# Binding dihydroneopterin triphosphate diphosphatase with a minibinder

The target was dihydroneopterin triphosphate diphosphatase.

Target sequence: MSTEPRVGTALIITKNNRVLLMKRKSPHGEGTWSTPGGHLDFGESPEDCAVREAREEVGVQASDVKFRAITNDIFASTGKHYLTIWMETIRFSGEPTINALDEVAAIGWFDWSELPQPLFLPFQNLLAGKCYPLSKEP

Starting binder sequence: MKTEEEKEEEDIQRQQTFEQISELIEKLEEMVKRKDLSEERKQQFKIVILFLRKELEKLVKRMPPESRKEYEKKLKELDKRIKKAMKQ

This is the structural model for those sequences.
């Protein structure tokens, strides 16, 4: 198996100043909370990946997806390394639901001041401003 | 309503963002050159490079005229490097 970095996307969906999060089931980051997201498929654009993963995992059809940042995520405990392309949108249709029972244990809308714990490492990095472009203010 | 100081700070932030994203592109260019990288991973990194290049173009278009002209030159120089990386 190669030790080369992998590429994924994550989609920040916001409604009424809350963010849609899911509790990861397996195998990567099990039990931690993050946005919908996953691996970039062969030939797929980051925008299409973000939309596809949201549909597959939490059953929403996102649109007007825009680039937010990239985190460089090194998982010391597993030896995995990801570049995560963070996308964001406020426009979606459909009611969030657990659509991938083998990947999602729970979902919910959370106030930014009351995020669930623990958070998936890439989401921690994003919130800490450890991303490209760097954030000087929280 | 934005002050002149706020407008200047926003442009400085855009310039810093350009440079940080350009630096990330450089790192990805180095990754694409690795001999231990599979063709699938090379393609994925190339897609990310092109995605980021597109985002830099959007950023430059939002710059005021005095900065925009300088950063359009930087985009042209970056394009030369990206063209080489795409051949890897």
């Amino acid at each position: 198996m190669s030790t080369e970095p992998r590429v994924g996307t994550a989609l920040i969906i916001t409604k009424n100043n809350r963010v849609l999060l899911m509790k990861r089931k397996s195998p990567h980051g099990e039990g931690t909370w993050s946005t919908p997201g996953g691996h970039l498929d062969f030939g797929e654009s980051p925008e299409d990946c973000a939309v596809r993963e949201a549909r597959e995992e939490v059953g929403v059809q996102a649109s007007d997806v825009k680039f937010r940042a990239i985190t460089n995520d090194i998982f010391a405990s597993t030896g995995k390394h990801y570049l995560t392309i963070w996308m964001e949108t406020i426009r979606f249709s459909g009611e969030p639901t657990i659509n991938a029972l083998d990947e999602v244990a729970a979902i919910g809308w959370f106030d930014w001041s009351e995020l669930p714990q623990p958070l998936f490492l890439p989401f921690q990095n994003l919130l800490a401003g450890k991303c490209y472009p760097l954030s000087k203010e929280p | 309503m934005k002050t002149e100081e706020e407008k200047e700070e926003e442009d400085i932030q855009r310039q810093q963002t350009f440079e940080q994203i350009s630096e990330l592109i450089e790192k990805l260019e180095e990754m694409v050159k690795r001999k231990d990288l599979s063709e699938e991973r090379k393609q994925q990194f190339k897609i990310v490079i092109l995605f980021l290049r597109k985002e830099l173009e959007k950023l430059v278009k939002r710059m005021p005229p005095e900065s925009r002209k300088e950063y359009e030159k930087k985009l042209k120089e970056l394009d030369k490097r990206i063209k080489k990386a795409m051949k890897q």

All structures and binding effects here are model predictions, and experiments might show otherwise.

## The binder's first two helices

The first mutant had glutamine in place of the binder's Leu37, lysine in place of Arg41, leucine in place of Phe45 and lysine in place of Phe51. It was predicted to bind far worse than the starting design and could not be placed reliably on the target. Phe51 had rested against the target's Pro46, Glu47, Phe67, Ile85 and Met87. Burying a charge in this mostly nonpolar patch was a plausible cost, though the other swaps may have contributed.

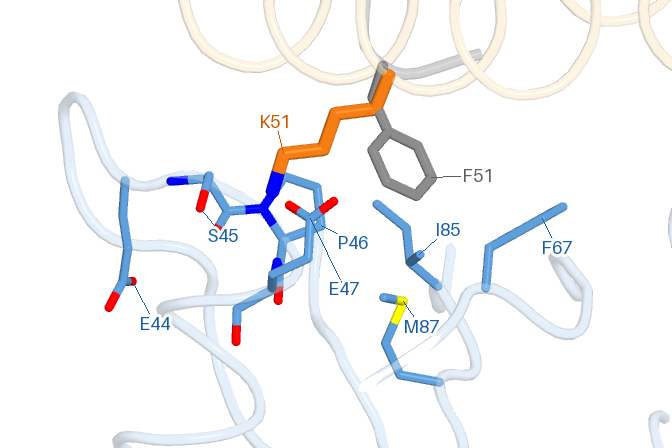
Lysine in place of Phe51, overlaid on the earlier pose near Phe67, Ile85 and Met87, with the old side chain gray, the new one orange and target residues blue. Only one of the repeated predictions is pictured each time, with dashes for its possible hydrogen bonds; the text follows the consensus of the predictions, so the two can differ.

Tyrosine in place of the binder's Phe45 left predicted affinity about the same. The ring still lay on the target's Pro5 and Val7, exchanged Leu83 for Glu4 and added a hydrogen bond to the Pro5 backbone. The binder's Ser38 lost its hydrogen bonds to Glu4, perhaps offsetting the gain. The starting sequence remained the working design.

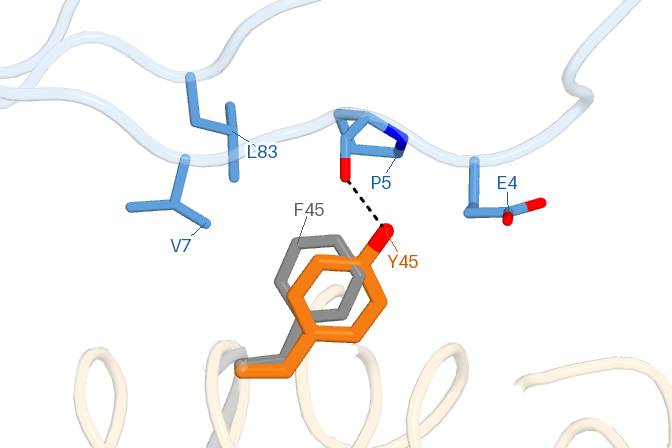
Tyrosine in place of Phe45, with the target's Glu4, Pro5, Val7 and Leu83.

Asparagine in place of the binder's Ile21 was predicted to be harmless but no help, and was not kept. Isoleucine had packed on the target's Tyr132, whereas asparagine only grazed it, Phe67 and Pro133. Close packing here seemed dispensable.

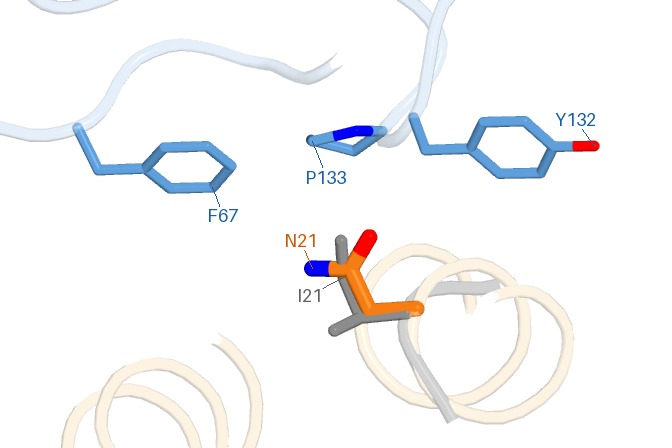
Asparagine in place of Ile21, with the target's Phe67, Tyr132 and Pro133.

## Around the target's N-terminal segment

With alanine in place of the binder's Arg41, predicted affinity was much higher, and this mutant became the working design. Arginine had formed a salt bridge with the target's Glu4 and a hydrogen bond to the Pro5 backbone, but it also sat near the positive charge of the target's Arg6. Alanine touched only Glu4, and the binder's Gln44 now packed on the target's Val7 and bonded to its backbone. Relief from repulsion or crowding probably outweighed the lost bonds.

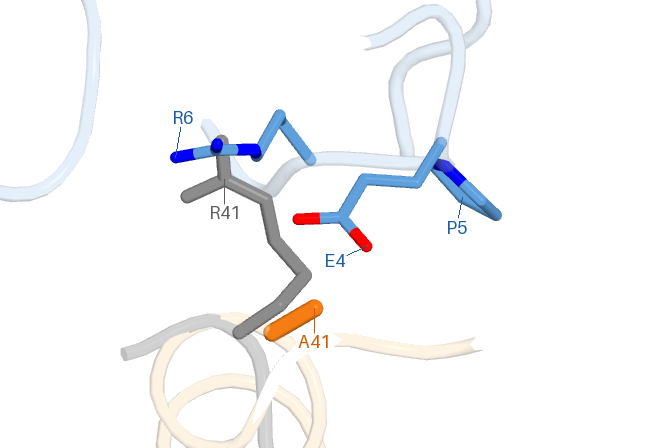
Alanine in place of Arg41, with the target's Glu4, Pro5 and Arg6.

The next mutant carried leucine in place of the binder's Ile21, glutamate in place of Lys27, leucine in place of Met31 and tyrosine in place of Phe45. It was expected to be a stronger binder, and all four swaps were carried forward. Tyr45 again bonded to the backbone of the target's Pro5, this time without costing the binder's Ser38 its bonds. However, Glu27 lacked lysine's hydrogen bond to the target's Tyr132, and Leu31 hardly reached Pro5. Since tyrosine alone had been neutral earlier, the contacts did not explain the gain.

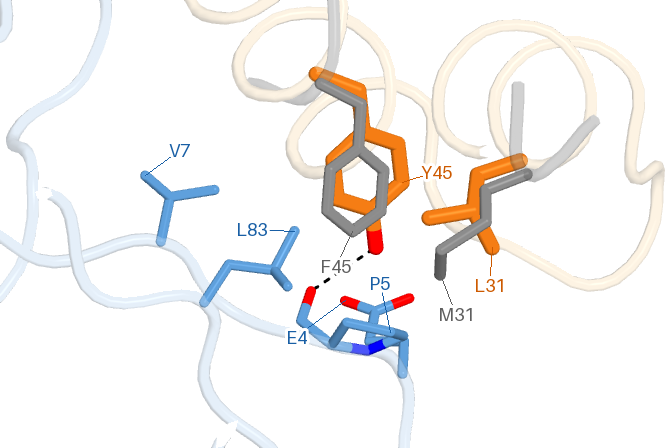
Tyrosine in place of Phe45 and leucine in place of Met31, with the target's Glu4, Pro5, Val7 and Leu83.

## Along the second helix and beyond

Phenylalanine in place of the binder's Glu55 was computed to be unfavorable and was dropped. Both side chains packed on the target's Phe67, so the contacts offered no clear reason. An aromatic neighbor did not automatically make a ring useful.

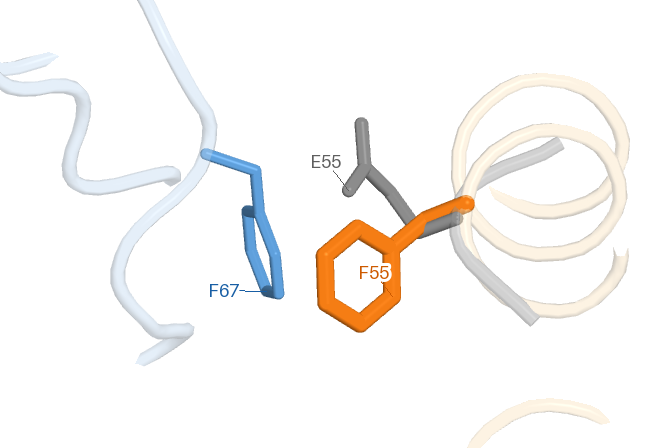
Phenylalanine in place of Glu55, with the target's Phe67.

Alanine in place of the binder's Thr17, isoleucine in place of Gln44, glutamine in place of Arg62 and leucine in place of Pro64 were together predicted to be helpful, giving a new working design. Gln44 had hydrogen-bonded to the backbone of the target's Val7 and Leu40. Ile44 gave up those bonds but packed on both residues and on Phe42, a nonpolar cluster suited to a greasy side chain. Ala17 stayed on the target's Pro133, while binder positions 62 and 64 made no lasting contact. Ile44 was thus a likely contributor, although it was never tested alone.

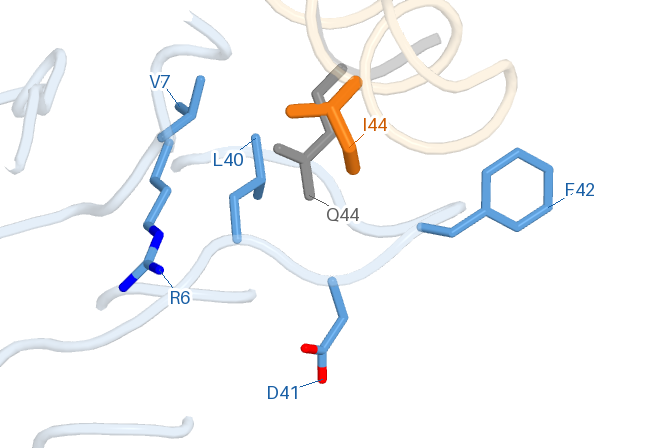
Isoleucine in place of Gln44, with the target's Val7, Leu40 and Phe42.

Another mutant combined lysine in place of the binder's Leu21, phenylalanine in place of Ala41, threonine in place of Gln43 and glutamate in place of Phe51. Predicted affinity was far lower, no dependable pose emerged, and the swaps were discarded. Glu51 would have brought a negative charge to the nonpolar patch beside the target's Glu47, and Phe41 would have restored bulk where trimming had helped. Either could have mattered.

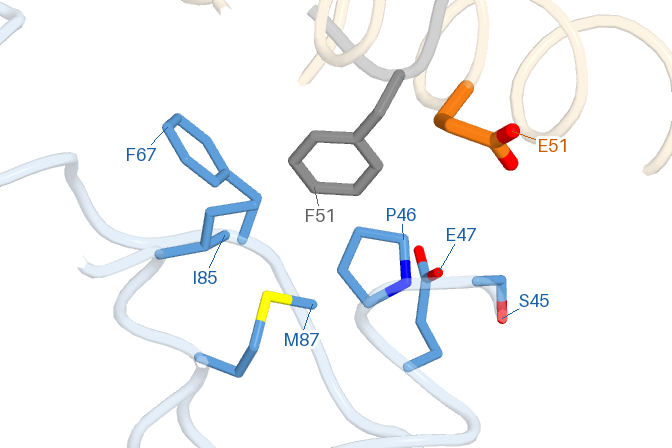
Glutamate in place of Phe51, with the target's Pro46, Glu47, Phe67, Ile85 and Met87.

Lysine in place of the binder's Glu77 was computed to be neutral and was not adopted. Neither residue, on the third helix, kept contact with the target, which probably explained why reversing the charge mattered so little.

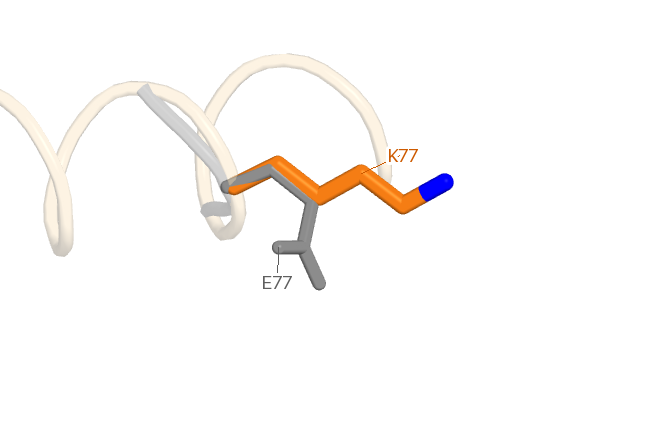
Lysine in place of Glu77, with no target residue near enough to draw.

## The flanks of the interface

Predicted binding was essentially unchanged with leucine in place of the binder's Ser22, isoleucine in place of Leu24, phenylalanine in place of Leu37 and phenylalanine in place of Tyr45. Phe37 reached beyond the target's Glu4 to Thr3 and Pro5, but Ile24 lost the target's Ile70 and Phe45 lost the bond to Pro5. Binder position 22 stayed out of contact. Gains and losses may have canceled, and the working design stood.

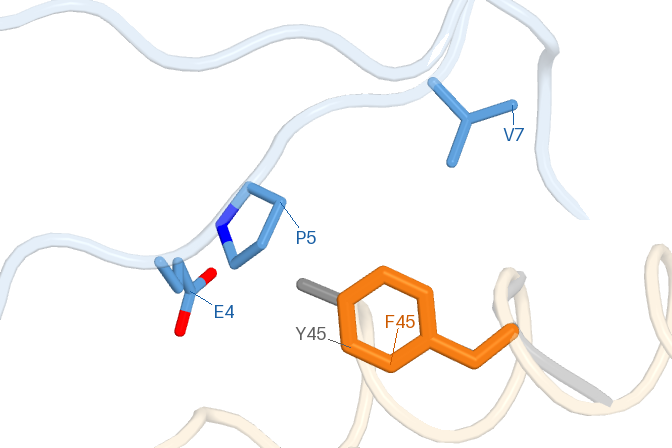
Phenylalanine in place of Tyr45, with the target's Glu4, Pro5 and Val7.

Alanine in place of the binder's Gln43 was likewise predicted to bind about as well, and was set aside. It still touched the target's Phe42, suggesting that glutamine's amide added little.

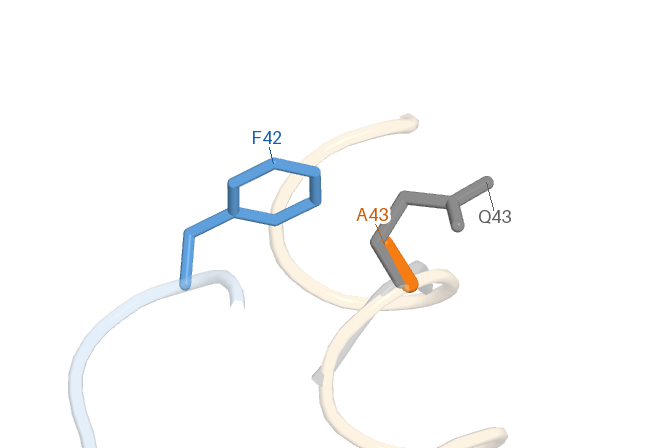
Alanine in place of Gln43, with the target's Phe42.

The following mutant had isoleucine in place of the binder's Leu24, leucine in place of Ile44, glutamate in place of Leu52 and glutamine in place of Glu55. It was expected to be a weaker binder and was not kept. Ile24 again missed the target's Ile70, Leu44 missed Phe42, and Glu52 put a charge against Phe67 and Ile70. These changes apparently outweighed any benefit of removing the binder's negative charge at position 55, near the target's Glu47.

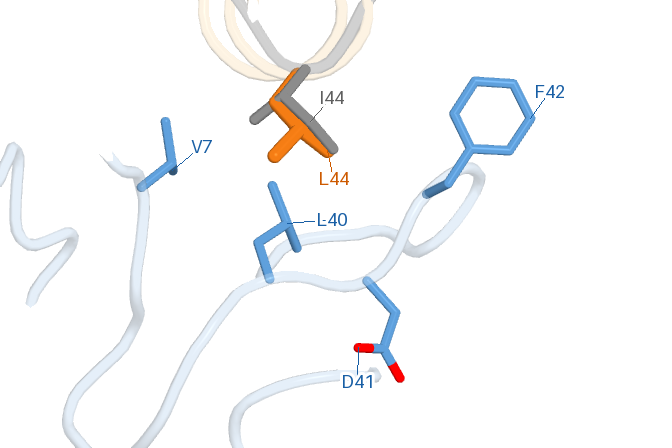
Leucine in place of Ile44, with the target's Val7, Leu40 and Phe42.

## The patches around the target's Phe67 and Val7

Histidine in place of the binder's Leu21, methionine in place of Ser38, phenylalanine in place of Tyr45 and tyrosine in place of Phe51 were computed to be highly unfavorable together, and were dropped. The binding pose was uncertain. Methionine could not make serine's side-chain hydrogen bond to the target's Glu4, and Tyr51 would have brought a hydroxyl into a largely nonpolar site, but the causes could not be separated.

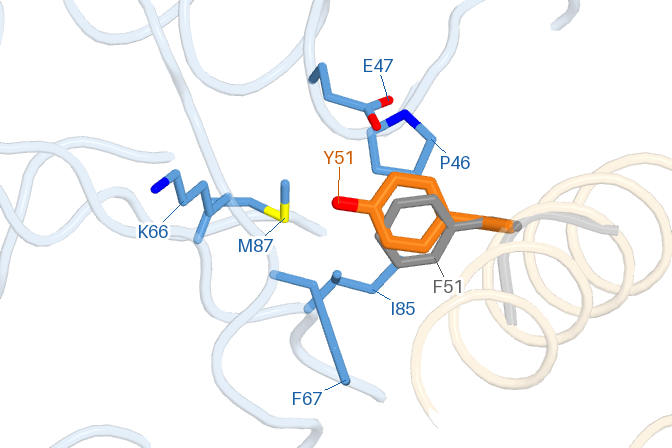
Tyrosine in place of Phe51, overlaid on the earlier pose near the target's Glu47, Phe67, Ile85 and Met87.

A mutant with lysine in place of the binder's Leu31, valine in place of Ile44, glutamine in place of Tyr45 and leucine in place of Glu55 was predicted to bind much worse, and was rejected. The shorter Val44 held only the target's Val7, and Gln45 merely brushed the surface that the ring had covered. Lys31 scarcely reached the target's Pro5, while Leu55 stayed on Phe67. The binder's Val48 also lost the target's Ile85, suggesting a generally looser fit.

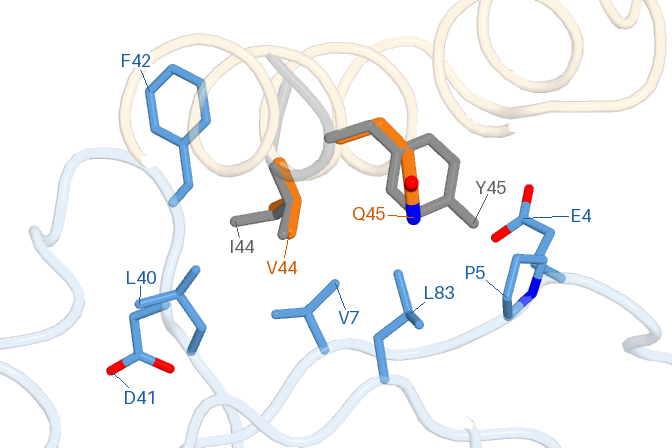
Valine in place of Ile44 and glutamine in place of Tyr45, with the target's Pro5, Val7, Leu40 and Phe42.

With phenylalanine in place of the binder's Asp36, tryptophan in place of Phe51, phenylalanine in place of Leu52 and leucine in place of Glu55, predicted affinity was far lower, so the working design stayed. Phe36 made no lasting contact. The other new residues kept their predecessors' packing partners, and Trp51 added a hydrogen bond to the target's Glu47. Yet contacts were lost with the target's Tyr132, Leu40 and Glu4, so the larger rings may have propped the binder away.

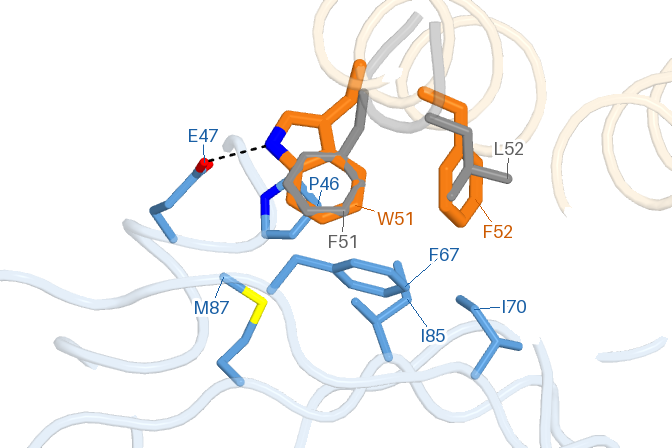
Tryptophan in place of Phe51 and phenylalanine in place of Leu52, with the target's Glu47, Phe67, Ile70, Ile85 and Met87.

Valine in place of the binder's Leu21, serine in place of Arg34, arginine in place of Leu37 and tyrosine in place of Phe51 gave a mutant expected to be a much weaker binder, which was also dropped. Tyr51 bonded to the target's Glu47 but lost Ile85 and Met87, possibly a poor exchange. Val21 withdrew from the target's Phe67 and Tyr132, Ser34 lost a faint touch on Thr3, and Arg37 packed on Glu4 without forming a salt bridge.

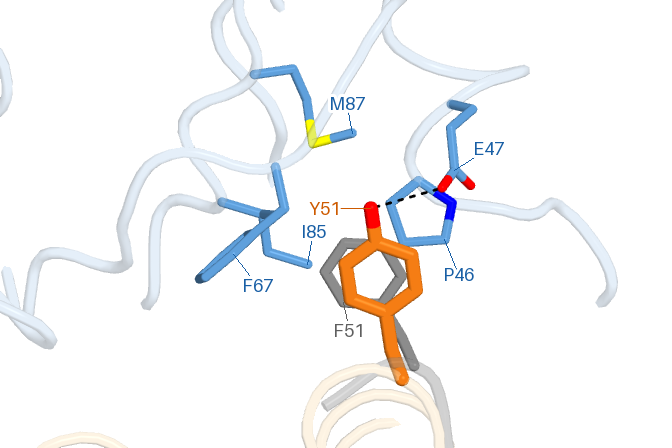
Tyrosine in place of Phe51, with the target's Pro46, Glu47, Phe67, Ile85 and Met87.

Tyrosine in place of the binder's Ala17, tryptophan in place of Gln20, tyrosine in place of Ala41 and isoleucine in place of Val48 were jointly predicted to be very harmful and were not adopted. No trustworthy pose was found. Every swap enlarged a side chain already touching the target, making crowding a reasonable guess. Gln20's hydrogen bond to the backbone of the target's Leu134 was also at risk.

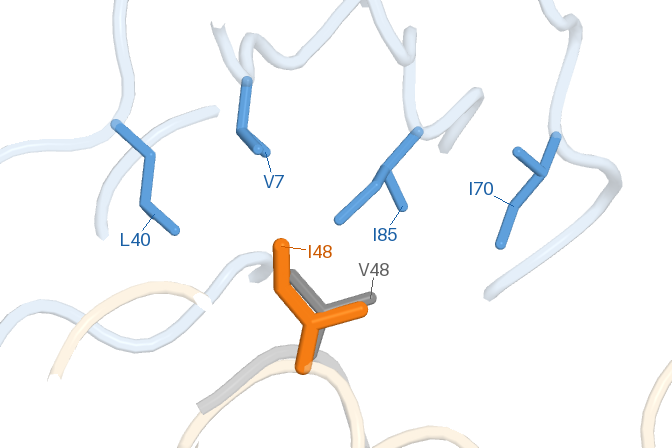
Isoleucine in place of Val48, with the target's Val7, Leu40, Ile70 and Ile85.

## The interface as a whole

The best design was the working design that introduced Ile44. It carried Ala17, Leu21, Glu27, Leu31, Ala41, Ile44, Tyr45, Gln62 and Leu64, had a confidently modelled interface, and was predicted to bind far better than the starting design.

Final binder sequence: MKTEEEKEEEDIQRQQAFEQLSELIEELEELVKRKDLSEEAKQIYKIVILFLRKELEKLVKQMLPESRKEYEKKLKELDKRIKKAMKQ

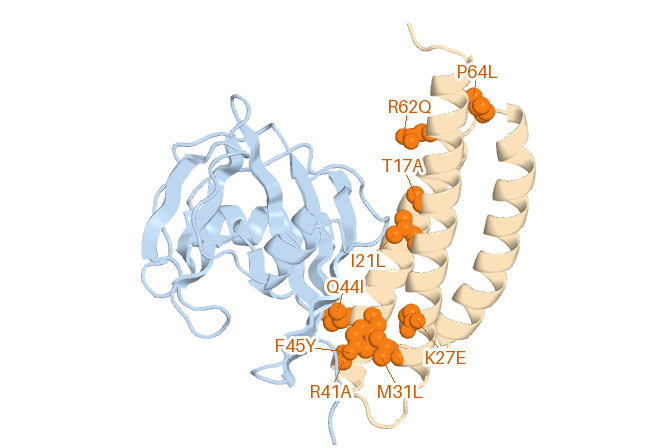
The final complex, with the target pale blue, the binder pale orange and side chains that differ from the start as orange spheres.

The predictions favored a close, mostly nonpolar fit along the binder's second helix. Phe51 covered the target's Phe67, Ile85 and Met87, and every mutant that replaced it was predicted to bind far worse, though always with other swaps present. The binder's Ile44, Val48 and Leu52 supplied aliphatic packing across the target's Val7, Leu40, Phe42, Ile85 and Ile70, while either tyrosine or phenylalanine at binder position 45 suited the target's Pro5. The clearest single preference was for small, uncharged alanine over arginine at binder position 41, beside the target's Glu4 and Arg6.

At the edges, the favored design kept Leu24 on the target's Ile70 and Tyr132, and hydrogen bonds from Gln20 and Ser38 to the target's Leu134 and Glu4. Binder positions 21, 43 and 77 each tolerated a single swap. The predictions argued against phenylalanine at binder position 55 and, less directly, against charge or added bulk at 51 and 52, large residues at 41, and trading nonpolar packing for an extra hydrogen bond.